The target is the lipopolysaccharide export system protein LptC from Pasteurellaceae.

Target sequence: MALSDKIEHYTVNEQTLFTAPLVYLYPTTSNEKEQNPNQNVDFFSTQNWKLSANQARLTKDQILYLEGNVVVQSLTSDSRLQRIETESAVVNLKTQDMTSETQVKIKGKNFSSTGLKLVGNLRQQVATLKEQVKTYYEVSKQ

Starting minibinder sequence: QLEFDFNYSVRFNFNADDEDGEYPNMEYVPDEDEDLTEEEIEERRKEFEEMKEELKEFIEEKKSQ

The predicted pose of the binder on its target:
């Protein structure tokens, strides 16, 4: 599900431009709108990620290009991976693969890391920082 | 708090299956575009595992106080 201040659709190249987008992701694929067995309450029950940026561009192949103040925020309160921040990112909405070619900050509950370039997957909660990796640890509760 | 710096890629896995895993699992990921021999890769892996052992010891000492 996506919300935005402005939506422009370009039929020539089949791209959709979003200004100030908010994009919500689910643990399962969204392209199959299948009803869950019995009660079908899973439709709104577990959004696990919120994506925001200054702009986004969505292609026909469900590739989301995010630019400007990109924030990937966990919606699960006990998630170990809480937040990813960068200036530019690409997200495959079908697989939830994410890449960034710019500086990235990853935040968790007593952990943060920065690096240049990210390759990761939001569904699997795995991230690789490629270069200039600095990692910070805190111990004990605050 | 501890800080570690790496000049090579590091993979973080936040989906670990234990309660002691408040931190992500870390792994050195060799870059295939680098012209490293298997011996050089193994040296980096050993250095990375030694740093992980340092982190583990630091955490255990802080928790025991």

Every structure here is computed, and every effect on binding is inferred from how those models score, with nothing measured.

What happens when the binder's arginine 11 becomes lysine?

Prediction: The candidate scores about level with the starting design, which remains the working design. Position 11 lies in the binder's second strand, where either side chain rests against the target's Val126. Both are long and positively charged, so lysine seems able to do the same job.

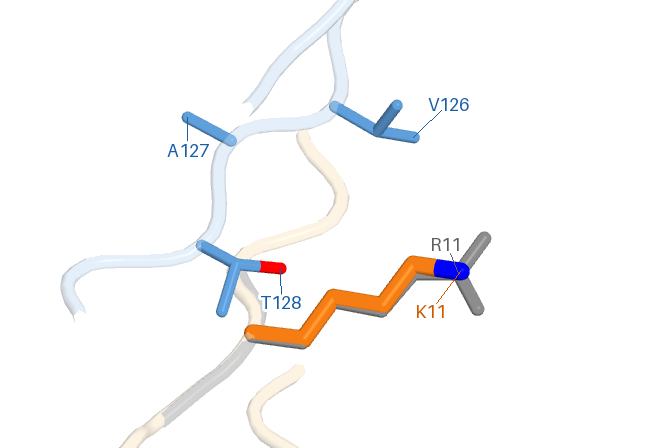
Arginine 11 to lysine near the target's Val126, Ala127 and Thr128, with the old side chain gray, the new one orange and target residues blue. Each close-up shows one of several predicted models, with close polar atoms joined by dashes; the text counts only contacts that most of the models share.

How does changing proline 24 to valine affect the design?

Prediction: The edit is predicted to weaken binding and is dropped. Valine keeps this loop position's contact with the target's Phe111, and the binder's Asp31 gains a salt bridge to Lys130. However, the binder's Phe6 leaves Val133, and its Ala16 loses a backbone hydrogen bond to Arg80. Proline's ring restricts the backbone, so it may help hold a shape that other contacts depend on.

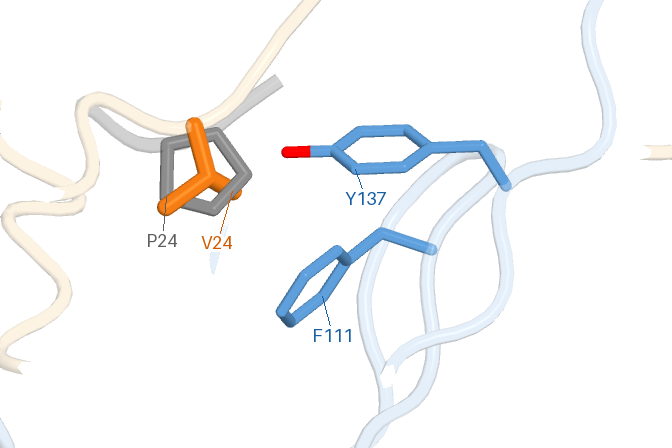
Proline 24 to valine, with the target's Phe111 and Tyr137.

What about reversing a charge in the binder's helix, lysine 62 to glutamate?

Prediction: The score hardly moves, and the working design keeps its lysine. Both residues lie against the target's Val139. A valine offers only a nonpolar surface, so the carbon stem of the side chain probably matters more here than the charge at its tip.

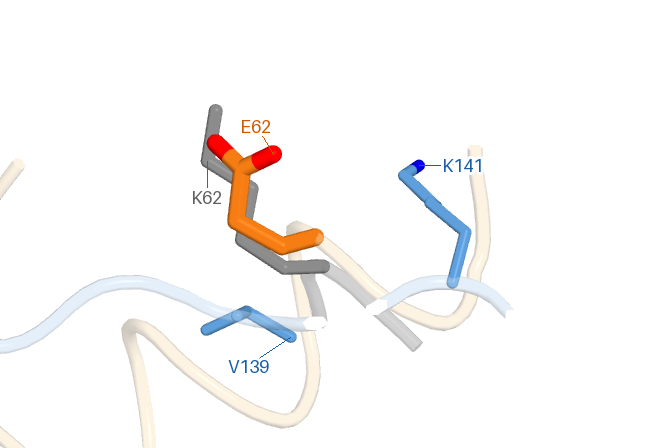
Lysine 62 to glutamate, with the target's Val139 and Lys141.

Suppose lysine 62 to glutamate comes together with serine 9 to proline and alanine 16 to isoleucine. What then?

Prediction: This candidate ties, roughly, with the working design and is not adopted. In the loop before the second strand, Pro9 still touches the target's Lys130 but lacks serine's backbone hydrogen bond to it, consistent with proline having no amide hydrogen. Ile16, in a later loop, gives up alanine's bond to Arg80, while Glu62 stays on Val139.

Elsewhere, the binder's Asp17 forms a salt bridge with Arg80, its Glu22 reaches Tyr137, and its Gln1 leaves Glu138. Gains and losses may cancel.

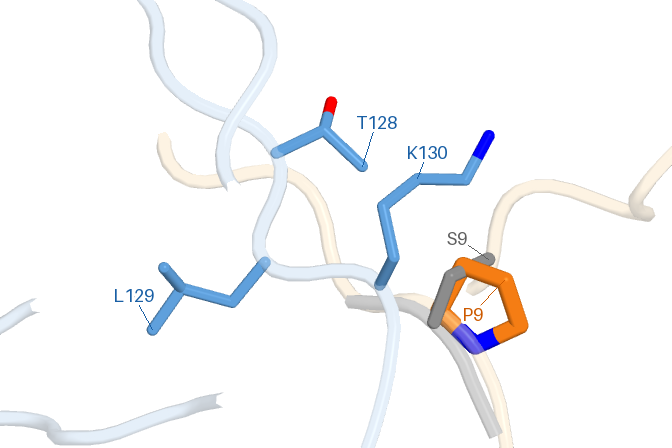
Serine 9 to proline, with the target's Thr128, Leu129 and Lys130.

In the binder's first strand, what comes of changing glutamate 3 to histidine?

Prediction: Binding is predicted to strengthen, and this candidate becomes the working design. The residue lies against the target's Tyr136 before and after, so no new partner accounts for the gain. A plausible reason is that histidine's flat ring suits the face of a tyrosine better than a flexible, negatively charged side chain does.

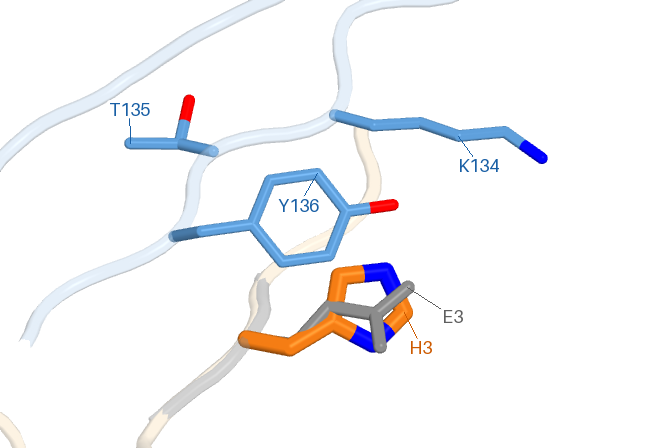
Glutamate 3 to histidine, with the target's Lys134, Thr135 and Tyr136.

With His3 in place, what does glutamine 1 to glycine do?

Prediction: There is no clear change in score, so Gln1 stays. Glutamine at this end of the binder leans on the target's Glu138. Glycine has no side chain to do that and instead makes a backbone hydrogen bond to Tyr136. In this setting the exchange appears to be an even one.

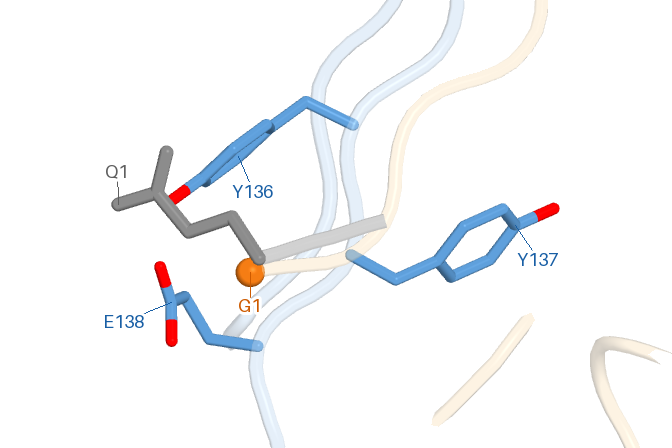
Glutamine 1 to glycine, with the target's Tyr136, Tyr137 and Glu138.

Near the other end of the chain, how does lysine 63 to valine fare?

Prediction: It scores below the working design and is set aside. Both residues only graze the target's Val139, so the contacts do not explain the drop. Position 63 is helical, and valine, which branches close to the backbone, generally fits helices less well than lysine. That could contribute.

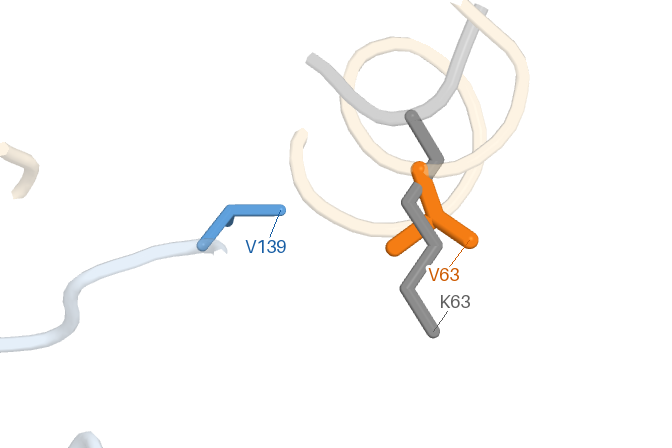
Lysine 63 to valine, with the target's Val139.

What follows from changing asparagine 15 to proline, in the loop after the second strand?

Prediction: Weaker binding is expected, and Asn15 is retained. Asparagine only brushes the target's Gln124 and Gln125, whereas proline's backbone accepts a hydrogen bond from Arg80. Meanwhile, the binder's Asn13 loses its contact with Val126. Proline may bend the loop in a way that disturbs the strand just before it, costing more than the new bond provides.

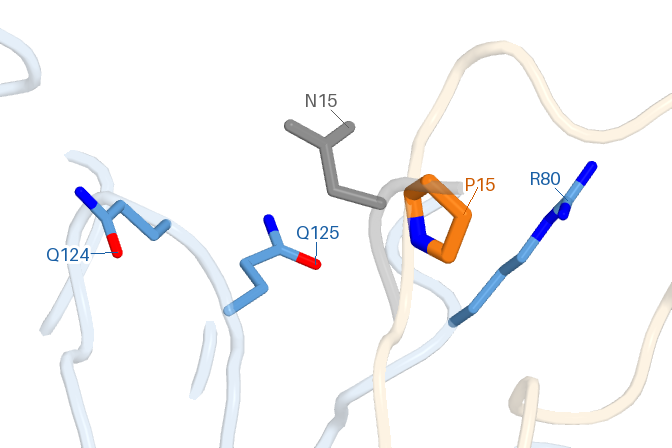
Asparagine 15 to proline, with the target's Arg80, Gln124 and Gln125.

One position earlier, what is the effect of phenylalanine 14 to isoleucine?

Prediction: The candidate scores far below the working design and is discarded. Phe14 nestles among the target's Arg80, Leu81, Ile106, Phe111 and Gln125, with a backbone hydrogen bond to Gln125. Isoleucine keeps that bond, still touches Leu81 and Gln125, and picks up Trp49, but it no longer reaches Arg80, Ile106 or Phe111.

The binder's Asn13 also leaves Val126, and its Glu22 and Tyr23 leave Asn110. New contacts from Ser9 to the target's Lys130 backbone and from Pro24 to its Tyr137 do not compensate. Being hydrophobic is apparently not enough for this pocket, which seems to need the reach and flatness of a ring.

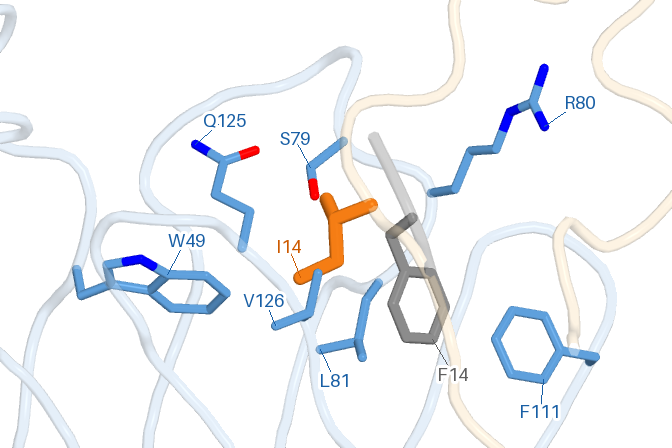
Phenylalanine 14 to isoleucine, with target residues including Trp49, Arg80, Leu81, Phe111 and Gln125.

How does the design respond to asparagine 7 to glutamine, tyrosine 8 to proline and lysine 62 to methionine, all at once?

Prediction: Together they are predicted to weaken binding, and none is kept. Positions 7 and 8 sit in the loop between the first two strands. Position 7 has no lasting target contact either way, and Pro8 skims the target's Lys130 and Val133 while losing tyrosine's faint touch on Leu129. Met62 has less hold on Val139 than lysine has.

The binder's Ser9 also loses its backbone bond to Lys130, and its Phe4 and Met26 come away from Tyr137. A reshaped loop could be responsible, but no single edit can be blamed.

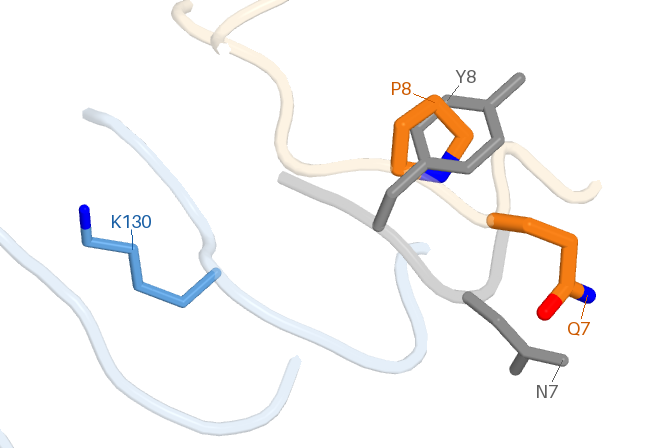
Tyrosine 8 to proline and asparagine 7 to glutamine, with the target's Lys130.

Back at position 14, what does phenylalanine to lysine bring?

Prediction: The score falls far below that of the working design, so Phe14 remains. The modelled complex is too uncertain to say where the lysine sits. The edit removes the ring that meets the target's Leu81, Ile106 and Phe111, and burying a positive charge there, near Arg80, would probably be costly. Both replacements therefore suggest that this pocket prefers a large aromatic side chain.

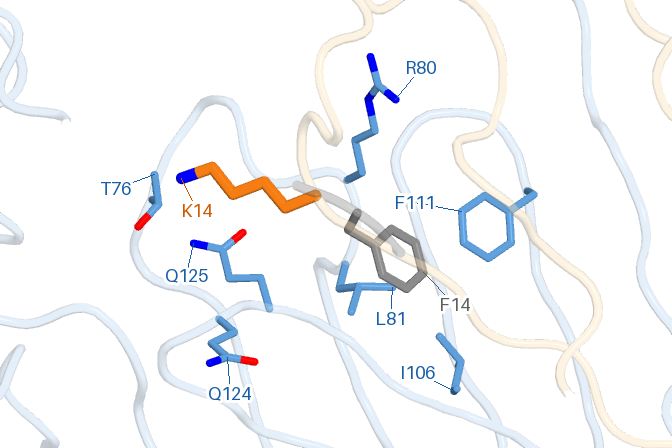
Phenylalanine 14 to lysine, with target residues including Arg80, Leu81, Ile106, Phe111 and Gln125.

What results from combining phenylalanine 4 to glutamine, serine 9 to proline and glutamate 47 to aspartate?

Prediction: The combination scores above the working design and replaces it, so all three edits join His3. Gln4 preserves the first strand's backbone hydrogen bond to the target's Thr135 but gives up the ring's contact with Tyr137. Pro9 again touches Lys130 without serine's backbone bond. Position 47, in the helix, stays clear of the target.

Other binder residues close in: Leu2 on Tyr137, Phe6 on Thr135 and Phe12 on Val133. The strands may be settling more snugly against the target, although the gain cannot be assigned to any one edit.

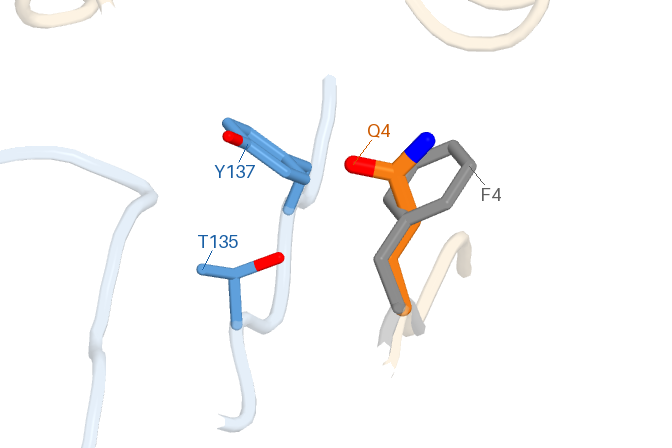
Phenylalanine 4 to glutamine, with the target's Thr135 and Tyr137.

Does it matter if aspartate 17 becomes proline?

Prediction: The score is essentially unchanged, and Asp17 stays. Neither residue at this loop position holds a consistent contact with the target, though the binder's Asn15 now settles against Gln125. Proline seems easier to accommodate here than at position 15, perhaps because it is farther from Phe14 and the paired strand.

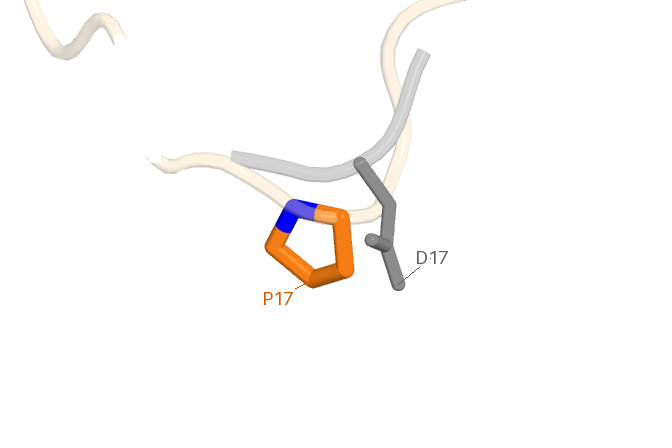
Aspartate 17 to proline, with no target residue near enough to be drawn.

On the present working design, what does glutamine 1 to glycine do?

Prediction: This time it is predicted to strengthen binding, and Gly1 is carried forward. Gln1 here both touches the target's Glu138 and hydrogen bonds to it. Glycine trades those contacts for the same backbone bond to Tyr136 seen earlier. The contacts alone do not show why the trade now pays, but the intervening edits may have changed how the first strand sits. An edit's value can depend on the sequence around it.

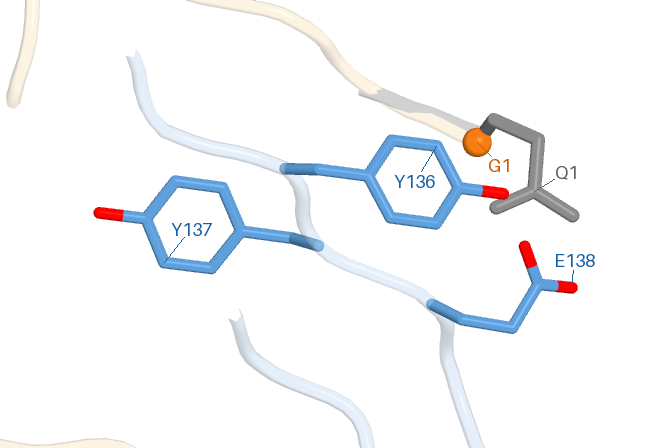
Glutamine 1 to glycine, with the target's Tyr136, Tyr137 and Glu138.

What if the first strand takes histidine 3 to tyrosine, glutamine 4 to leucine and aspartate 5 to proline?

Prediction: This candidate ranks below the working design, which stands. Tyr3 keeps the contact with the target's Tyr136 and adds Lys134, Leu4 maintains the backbone bond to Thr135, and Pro5, like aspartate, only grazes Val133 and Lys134.

Farther off, the binder's Asn15 bonds to the Gln124 backbone and its Asp17 forms a salt bridge with Arg80. Against that, Leu2 loses its side-chain contact with the target's Tyr137, Phe12 leaves Thr135, and Ala16 loses its bond to Arg80. Proline often distorts a strand and is a reasonable suspect, but it is not tested alone.

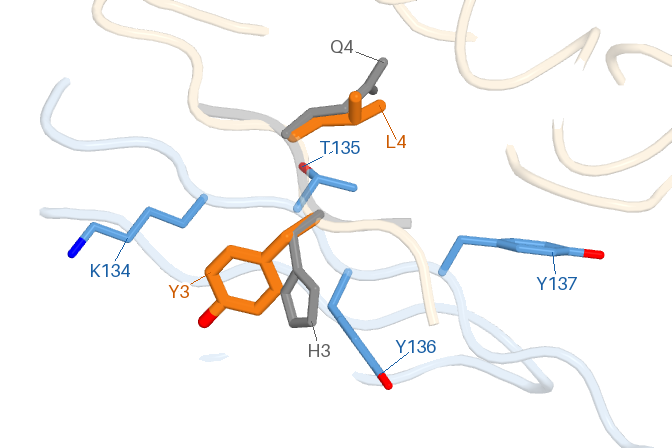
Glutamine 4 to leucine and histidine 3 to tyrosine, with the target's Lys134, Thr135, Tyr136 and Tyr137.

In the second strand, how does valine 10 to isoleucine compare?

Prediction: The two score about the same, and Val10 is kept. Each makes a backbone hydrogen bond with the target's Leu129 and sits against Val133. Both are branched hydrophobic residues well suited to strands, and isoleucine's extra carbon finds no new partner.

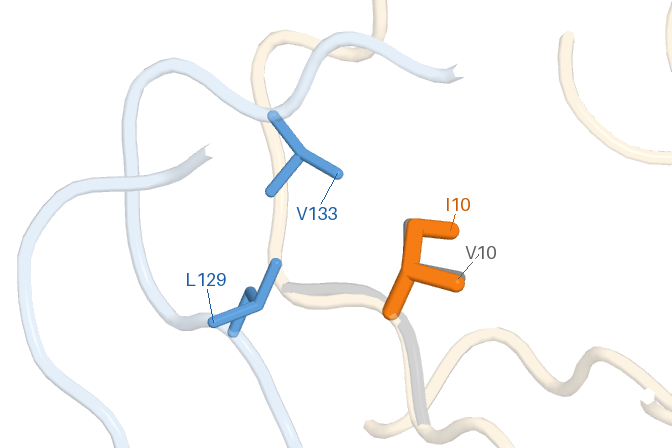
Valine 10 to isoleucine, with the target's Leu129 and Val133.

The best design overall carries glutamine 1 to glycine, glutamate 3 to histidine, phenylalanine 4 to glutamine, serine 9 to proline and glutamate 47 to aspartate. It scores far above the starting design, and its interface is modelled with confidence.

Final sequence: GLHQDFNYPVRFNFNADDEDGEYPNMEYVPDEDEDLTEEEIEERRKDFEEMKEELKEFIEEKKSQ

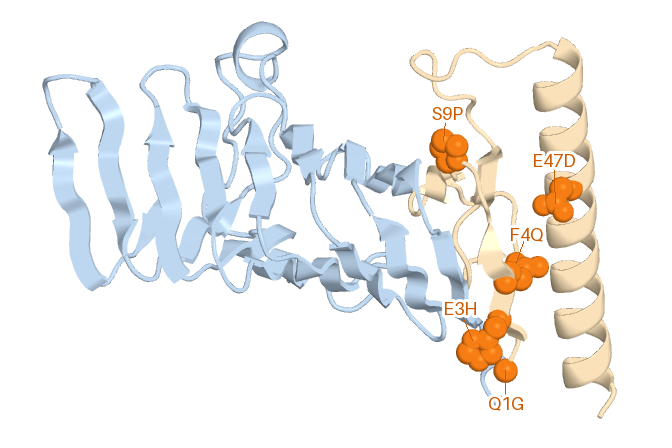
The whole final complex, with the target pale blue, the binder pale orange and side chains that differ from the start as orange spheres.

So what does this target want from a binder? The predictions favor backbone pairing along two of its strands. Binder residues 2, 4 and 6 bond to the target's Tyr137, Thr135 and Val133, and residues 10, 12 and 14 to its Leu129, Ala127 and Gln125.

Among side chains, they most clearly favor phenylalanine at 14, in the pocket lined by the target's Leu81, Ile106 and Phe111. Phe6 and Phe12 cover neighboring surface, while Leu2, Tyr23, Met26, Leu55 and Phe58 gather around the target's Tyr137, though none of these binder residues is varied. Histidine is preferred to glutamate at 3, and proline to valine at 24. Glycine at 1 helps once Gln4, Pro9 and Asp47, favored as a group, are present. There is latitude for valine or isoleucine at 10, arginine or lysine at 11, and either charge at 62.

The predictions argue against isoleucine or lysine at 14, proline at 15 and valine at 63, and less certainly against proline at 5 or 8. They favor keeping the paired strands and aromatic contacts intact over adding an isolated hydrogen bond or salt bridge.